Designing a minibinder for a beta-helix protein

A surface of beta strands and loops poses two chemical problems at once. Exposed backbone groups need hydrogen-bond partners to replace the water a binder displaces, and the side chains around them, here ranging from oily leucine to charged arginine, each need a suitable neighbor. Our target is a right-handed parallel beta-helix repeat-containing protein from Actinacidiphila oryziradicis, possibly just one domain of it. However plausible they look, all structures and binding effects here are computed, not measured.

Target sequence: MRIGSPASTSKFPTAYTNVTLRNNIMRGALRAGLYIDRTRVNVTLTNNTIDGPATQGIWITSGVTGTGTFRGNKVRNLRSGQVATQNDSPTTFGVTR

Starting binder, 85 residues: DPNVYVDQDDAEDFVAMLLRSDPRARVRSVRERGRRAAVVVTVPPDGRPITFELDFPAKGAPRPEGFRLTPEERARVRRALAALD

Here is the predicted structure of the unmutated complex.
Amino acid sequence: MRIGSPASTSKFPTAYTNVTLRNNIMRGALRAGLYIDRTRVNVTLTNNTIDGPATQGIWITSGVTGTGTFRGNKVRNLRSGQVATQNDSPTTFGVTR
Amino acid sequence: DPNVYVDQDDAEDFVAMLLRSDPRARVRSVRERGRRAAVVVTVPPDGRPITFELDFPAKGAPRPEGFRLTPEERARVRRALAALD
């Protein structure tokens, strides 16, 4: 297992880690139900339930790059004035359904 | 070197990134097979497991520079992974 590696600087970055969450139940979060924070990633969220988060359902913070495919998810019991999905990296992280 | 650069090359790197993003997360299991992994965590106050299914790029693929960990963050990641064995 490694903590770090030399990166090739001779080529542009061409691949990100793919992260998939399927059929999870995330309840009673003290902040956002799920957030994607300061990373380079392709995220697939399928059929998850986010119930009663203190803030946003899904929060993509600033400085995120990659893509998100969000399908069949349920965000429930949002507090007043909160949104299901907040994307603070809209130019570098695209969300599709 | 007071900081360690973490690339995004395996499940340990993903766990480092996760714990930096949410210090209260607790890693419950890590399974790796080749370039794929599953990481199960819990985040208080909900004890329900959350499963991250991971597909890492081919080893040696060009990647952006990783992020830096403090010595304390590195030690935390190492302890969390050691406790799973």
């Amino acid at each position: 297992m490694r903590i770090g590696s030399p990166a090739s600087t001779s080529k542009f970055p061409t691949a990100y880690t793919n992260v998939t969450l399927r059929n999870n139940i995330m309840r009673g979060a003290l902040r956002a139900g799920l957030y994607i924070d300061r990373t380079r990633v392709n995220v697939t969220l399928t059929n998850n339930t986010i119930d009663g988060p203190a803030t946003q359902g899904i929060w993509i913070t600033s400085g995120v790059t990659g893509t998100g495919t969000f399908r069949g998810n349920k965000v429930r019991n949002l507090r007043s004035g909160q949104v299901a999905t907040q994307n603070d990296s809209p130019t570098t992280f695209g969300v599709t359904r | 070197d007071p900081n360690v650069y973490v690339d995004q090359d395996d499940a340990e790197d993903f766990v480092a990134m996760l714990l930096r993003s949410d210090p209260r997360a607790r890693v419950r299991s890590v399974r790796e097979r080749g370039r794929r992994a599953a990481v199960v965590v819990t985040v208080p106050p909900d004890g329900r497991p959350i499963t991250f299914e991971l597909d890492f790029p081919a080893k040696g693929a060009p990647r952006p520079e990783g992020f830096r960990l403090t010595p304390e963050e590195r030690a935390r990641v190492r302890r969390a992974l050691a406790a799973l064995d």

At the start, the binder's fourth strand runs along the target, with binder Glu53 and Asp55 pairing backbone to backbone with target Thr20 and Asn18. Between them, binder Leu54 rests against target Val19, and just before them binder Phe52 meets target Leu21. Every mutation is in the binder, and each mutant is made from and compared with the working design, the best so far.

Would E53F with D55R strengthen how the binder grips the target? No, the predicted grip is far weaker, and the mutant finds no reliable placement. Binder Glu53 lay against target Thr20 and formed a salt bridge with target Arg22, which phenylalanine cannot do. Position 55 also reverses its charge on the same strand, so either mutation could be responsible.

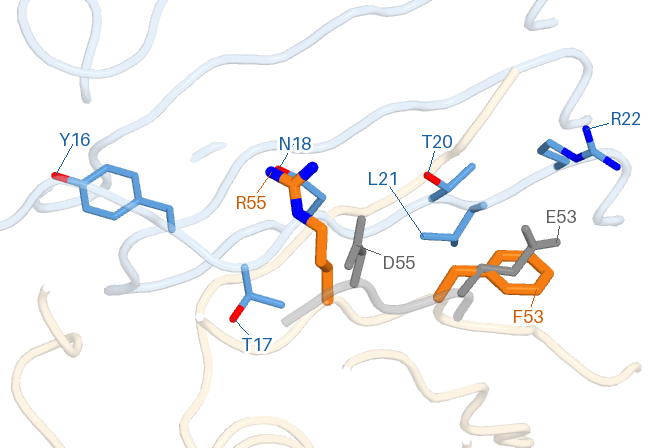
E53F and D55R overlaid on the earlier pose near target Asn18, Thr20 and Arg22, with old side chains gray, new ones orange and target residues blue. Dashes in these pictures mark polar contacts in a single prediction; the text follows the consensus of the predictions, so the two can differ.

Do D13P, E53N and R78K reduce how well the binder holds on? Yes, the predicted hold is greatly reduced, leaving the binding geometry uncertain. Asparagine is shorter than glutamate and has no charge to offer target Arg22. Binder positions 13 and 78 had no steady target contact, but a proline at 13 could disturb the first helix.

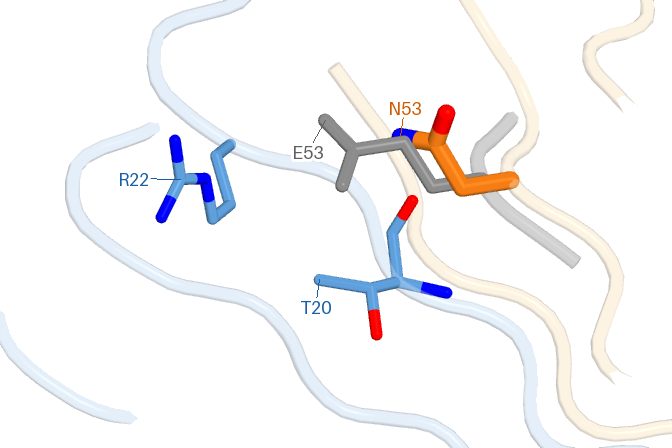
E53N overlaid on the earlier pose beside target Thr20 and Arg22.

Consider D13Q, F14S and E53W together: does binding drop? Yes, predicted binding drops steeply, and no trustworthy complex emerges. Tryptophan puts a bulky, uncharged ring where the salt bridge to target Arg22 was. Binder Phe14 only grazed target Val19, though replacing it with serine might also cost the binder some internal packing.

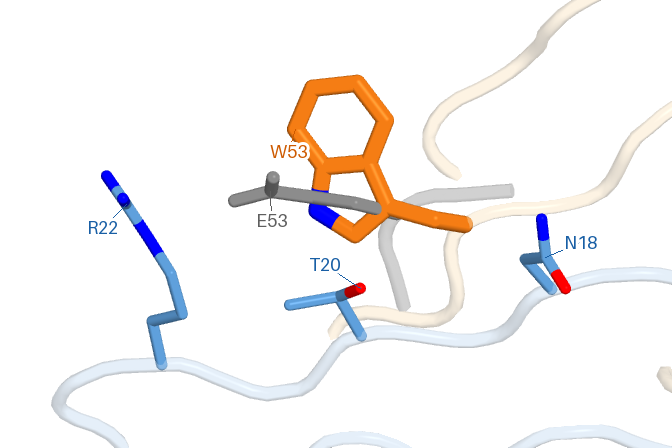
E53W overlaid on the earlier pose near target Asn18, Thr20 and Arg22.

Does the mutant with E12A, F14L and A16D show enhanced affinity over the working design? No, predicted affinity is sharply diminished, with no dependable docking. All three lie in the binder's first helix, and only Phe14 even brushed the target, at Val19. Lost contacts explain little, so the smaller side chain at 14 or the new charge at 16 may be unsettling the binder's fold.

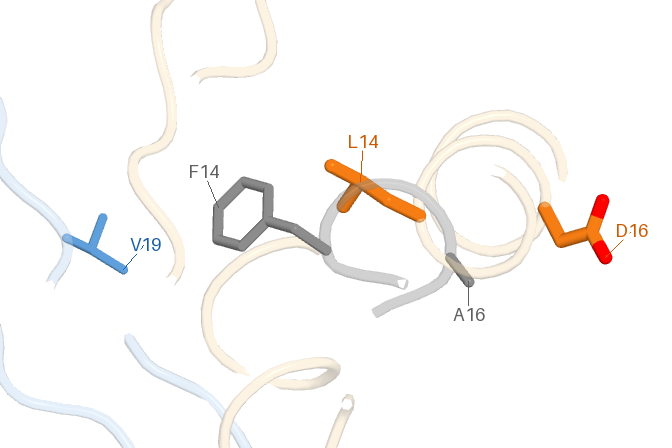
F14L and A16D overlaid on the earlier pose near target Val19.

Would R33E with E65P tighten the grip? No, predicted binding stays roughly where it was. Neither binder position, one in the second strand and one in a loop, touches the target steadily before or after. The binder shifts and its Asp55 settles against target Asn18, to no evident benefit, so we keep the starting design.

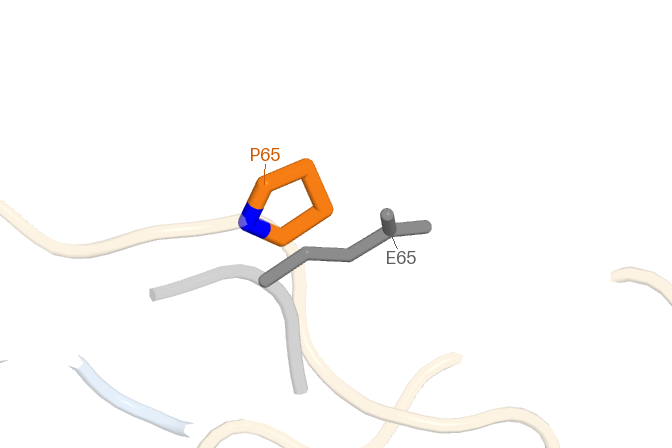
E65P, with the old binder overlaid on the new pose and no target residue close enough to draw.

Do E12N, F52Y and D55I loosen the binder's hold? Yes, the predicted hold is reduced, even though contacts are added. In a shifted pose, binder Tyr52 keeps target Leu21 and reaches target Met1, while binder Ile55 retains the backbone bond to target Asn18 and leans against that residue. Binder Met17 also meets target Gly4. The contacts do not explain the decline, though an added hydroxyl among oily groups, or an oily side chain beside asparagine, could be a poor match.

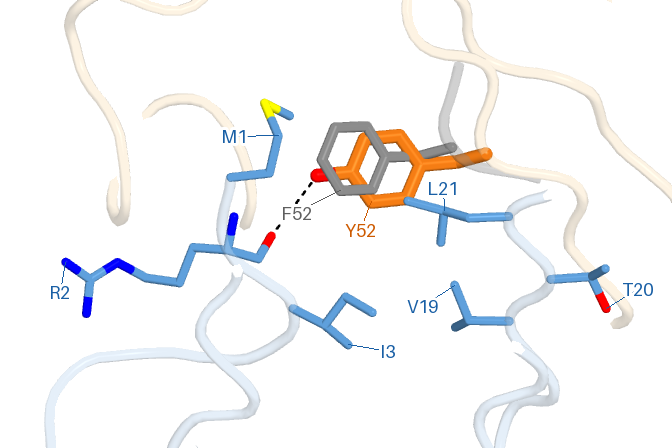
F52Y near target Met1, Ile3, Val19 and Leu21.

Take E12D with F56E: does binding fall? Yes, it is predicted to fall. Binder Phe56, in the loop after the fourth strand, rested on target Thr17, whereas glutamate only skims target Tyr16 and Asn18. As the binder shifts, its Phe52 gains target Ile3 but its Pro57 loses target Ala15. A charged group may suit this loop poorly, although E12D, which has no steady contact, could contribute.

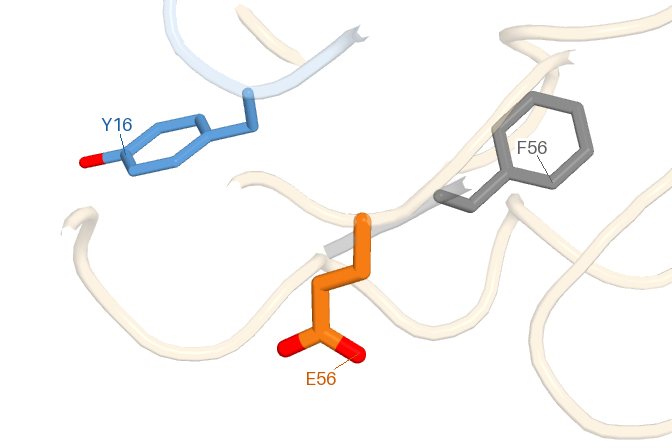
F56E near target Tyr16, with the old binder overlaid on the new pose.

Do P2M and D9N enhance affinity over the working design? Yes, predicted affinity is enhanced. Binder Pro2 had no steady contact, but Met2 pairs its backbone with target Arg2. Proline lacks a backbone NH and restricts the chain's shape, so removing it plausibly frees this end to pair like a strand. In the shifted pose, binder Asn3 also hydrogen-bonds to target Arg2, and binder Asp1 to the backbone of target Leu30, while binder Ile50 and Phe56 let go of target Met26 and Thr17. Binder Asn9 has no steady contact, yet its share cannot be separated out. Both mutations enter the working design.

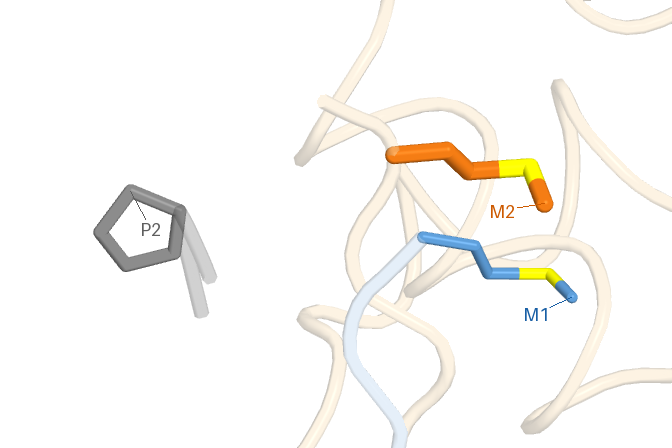
P2M beside target Met1, with the old binder overlaid on the new pose.

Would P57D, P62D and F67L strengthen the grip? No, the predicted grip weakens greatly, and the binder's position becomes unclear. In this long binder loop, Pro57 sat against target Ala15 and Thr17, Pro62 lightly touched target Pro13, and Phe67 rested on target Pro6. Replacing rigid rings with charges and shrinking the aromatic side chain probably spoils a largely nonpolar fit.

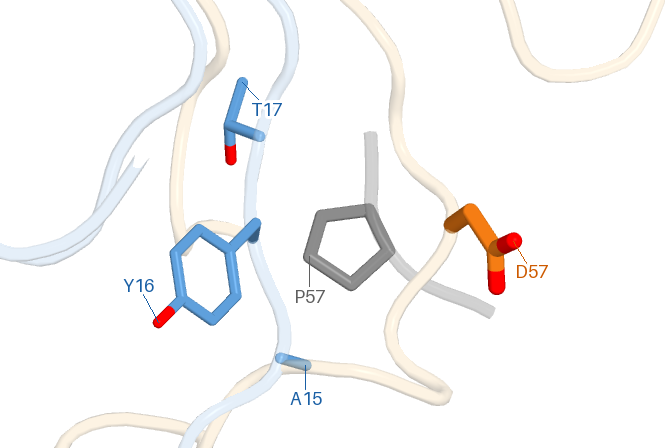
P57D overlaid on the earlier pose near target Ala15, Tyr16 and Thr17.

Do N3D, P45Y and R48V reduce the hold? Yes, the predicted hold is reduced. Much looks attractive: binder Asp3 trades a hydrogen bond for a salt bridge with target Arg2, binder Tyr45 reaches target Met26 and Arg27, and binder Phe56 regains target Thr17. Valine at 48 also removes a positive charge near target Arg27, but it hardly reaches target Ile25 and Arg27, which the long arginine lay against. That lost packing may outweigh the better charge pairing.

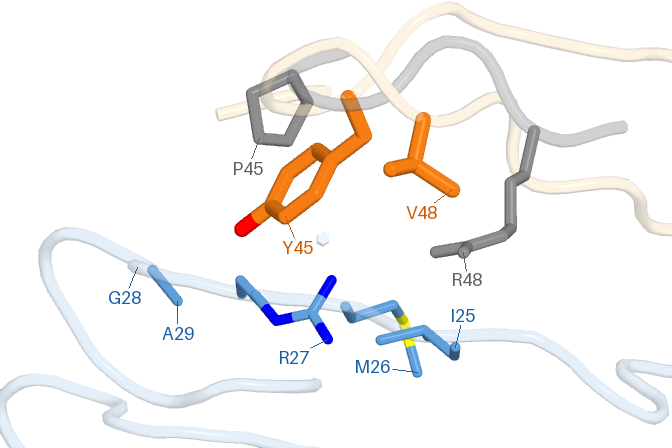
P45Y and R48V near target Ile25, Met26 and Arg27, with the old binder overlaid on the new pose.

With D1T, E53G and F67L, does binding drop? Yes, it drops heavily in the prediction, and no convincing arrangement remains. Each mutation alters a contact: binder Asp1 with target Leu30, binder Glu53 with target Thr20 and Arg22, and binder Phe67 with target Pro6. Glycine is a natural suspect, since it has no side chain and tends to destabilize strands.

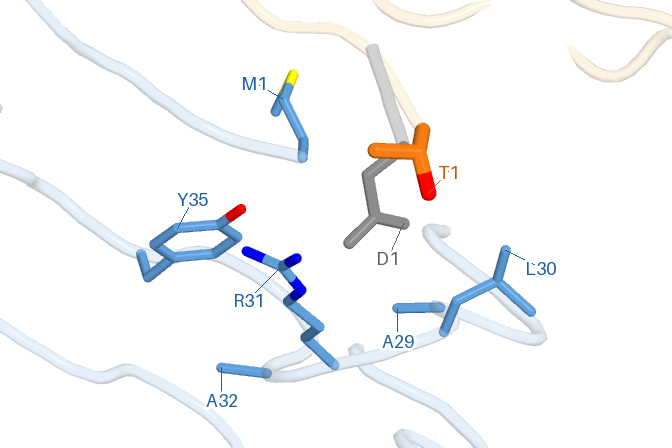
D1T overlaid on the earlier pose near target Ala29, Leu30 and Arg31.

Does the combination of N3F, D55W and F67M enhance affinity? No, predicted affinity is much diminished, and the complex is unresolved. Binder Asn3 and Asp55 were hydrogen-bonding to target Arg2 and Asn18, polar partners that large aromatic rings may serve badly. Methionine also replaces the flat ring that met target Pro6.

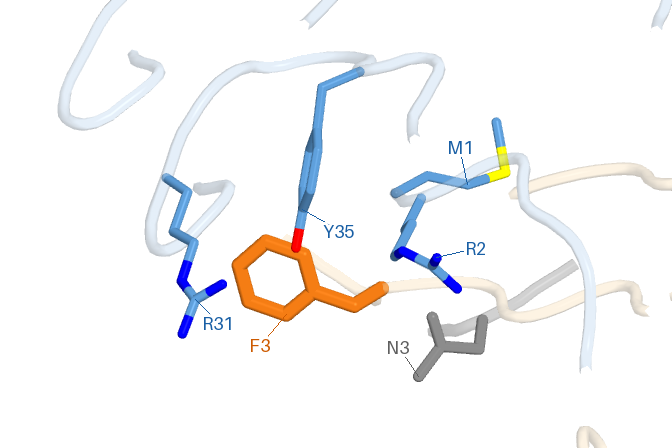
N3F overlaid on the earlier pose near target Arg2, Arg31 and Tyr35.

Would E53R with F67L give a stronger grip? No, the predicted grip is far weaker, without a credible binding mode. Arginine at binder position 53 would face target Arg22, turning attraction into likely repulsion. F67L again removes the ring beside target Pro6, so the blame cannot be assigned to the charge alone.

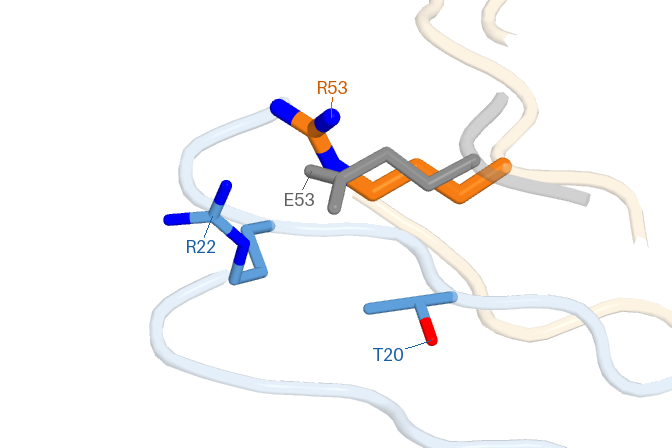
E53R overlaid on the earlier pose beside target Thr20 and Arg22.

Do E53D and E65K lessen the hold? Yes, the predicted hold is greatly reduced. Binder Asp53 keeps both the backbone bond to target Thr20 and the salt bridge to target Arg22, but, one carbon shorter, it no longer nestles against Thr20. The pose shifts, and binder Asp1 loses its bond to target Leu30. Binder position 65 has no steady contact and earlier tolerated proline, which suggests that length matters at 53 as well as charge, though an effect of lysine remains possible.

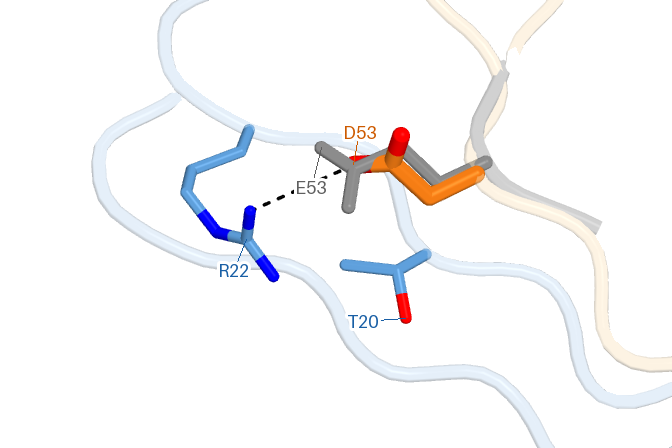
E53D beside target Thr20 and Arg22.

Now weigh F52R with E53A: does binding decline? Yes, predicted binding declines sharply, and the binder cannot be placed with confidence. Binder Phe52 lay against target Met1 and Leu21, an oily patch ill suited to arginine's charge. Alanine next door cannot form the salt bridge to target Arg22, so both neighbors probably lose their match.

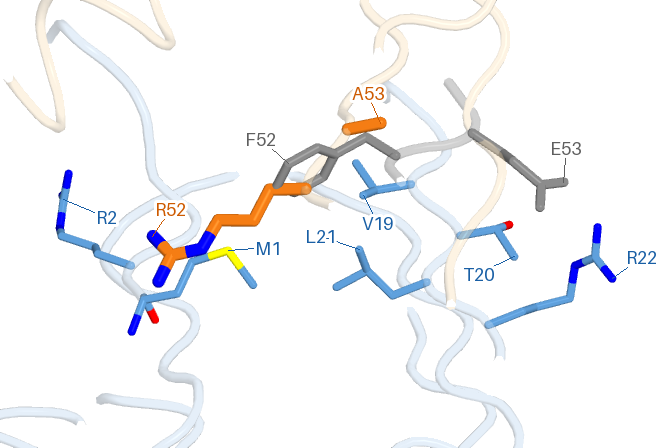
E53A and F52R overlaid on the earlier pose near target Met1, Thr20, Leu21 and Arg22.

Do F52H, R63Y and F67Q improve affinity over the working design? No, predicted affinity is far lower, with no reliable structure for the pair. Binder Arg63 had no steady contact, but the two phenylalanines covered target Met1, Leu21 and Pro6. Histidine and glutamine are more polar, and probably make poorer partners for those surfaces.

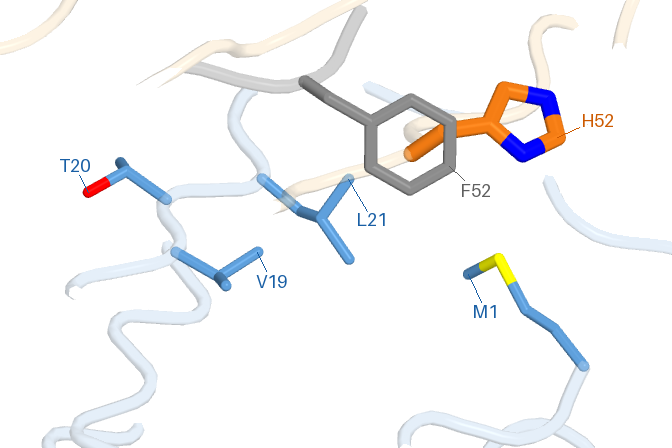
F52H overlaid on the earlier pose near target Met1, Val19 and Leu21.

Would N3Q, Y5F and P62H strengthen the grip? No, the predicted grip is much weaker. The binder's first strand is displaced: its Met2 and Val4 lose their backbone bonds to target Arg2, and Met2 and Gln3 move to target Tyr35. Binder Tyr5 lay against target Ser5 and Pro6, whereas Phe5 only grazes target Asp37 and Thr39. New contacts, from binder His62 to target Phe12 and binder Asp1 to target Arg31, apparently do not compensate.

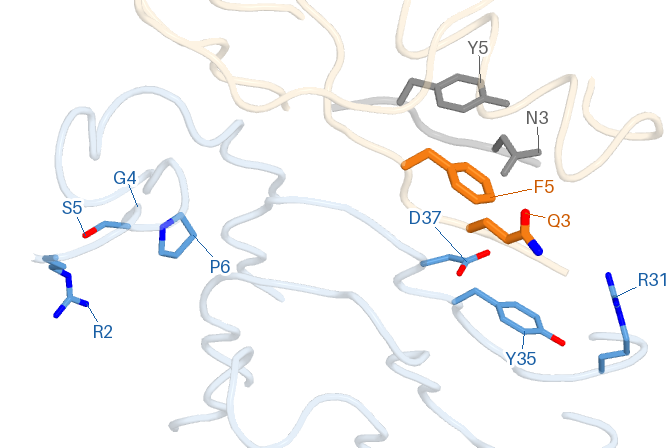
Y5F and N3Q near target Arg2, Ser5, Pro6, Tyr35 and Asp37.

Do N3Q, Q8V and L69P reduce the hold? No, the predicted hold becomes firmer. Binder Gln3 now keeps the hydrogen bond and close contact that asparagine had with target Arg2, so the previous displacement more likely involved Y5F or P62H. Binder loop positions 8 and 69 have no steady contact before or after, and binder Asp1 loses its bond to target Leu30. The contacts do not explain the gain, which might come from better-shaped loops. All three mutations are kept.

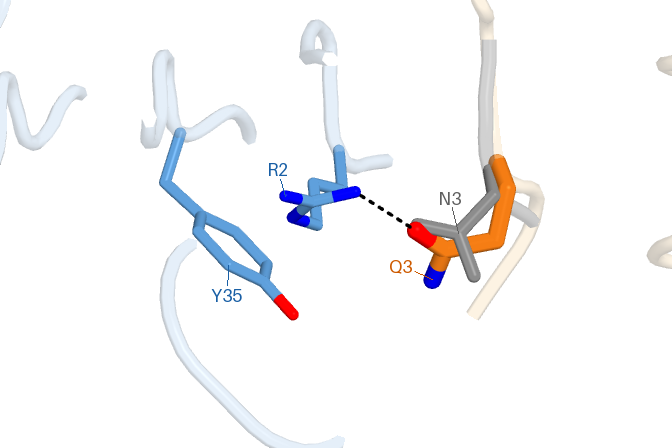
N3Q beside target Arg2 and Tyr35.

This mutant is the best overall. It carries P2M, N3Q, Q8V, D9N and L69P, has a confidently modelled interface, and is predicted to bind far better than the start.

Final binder: DMQVYVDVNDAEDFVAMLLRSDPRARVRSVRERGRRAAVVVTVPPDGRPITFELDFPAKGAPRPEGFRPTPEERARVRRALAALD

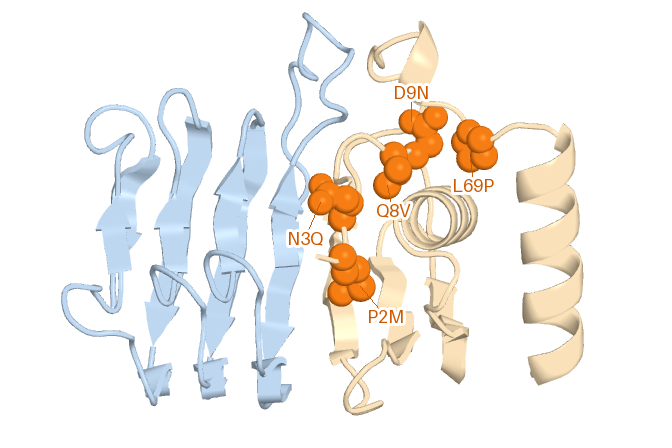
The final complex, with the target pale blue, the binder pale orange and side chains that differ from the start as orange spheres.

What does this target want from a binder? The predictions favor backbone pairing along two stretches. Binder Met2, Val4 and Val6 pair with target Arg2 and Gly4, while binder Glu53 and Asp55 pair with target Thr20 and Asn18. Along the first, they favor a non-proline residue at 2, a neutral amide at 3 for target Arg2, small oily valines at 4 and 6, and tyrosine at 5 against target Ser5 and Pro6.

Along the second, they favor alternating chemistry: hydrophobic Phe52 and Leu54 for target Met1, Leu21 and Val19, glutamate at 53 to cover target Thr20 and reach Arg22, and small, polar Asp55 beside target Asn18. In the binder's loops, they favor a long side chain at 48 against target Ile25, proline at 57 against target Ala15 and Thr17, and phenylalanine at 67 on target Pro6.

The predictions argue against replacing binder Glu53, even with aspartate, putting polar groups at 52 or 67, adding charge at 56 or 57, and disrupting the first helix. Because every mutant combines mutations, these preferences are inferences, and an extra contact or salt bridge is no guarantee of better predicted binding.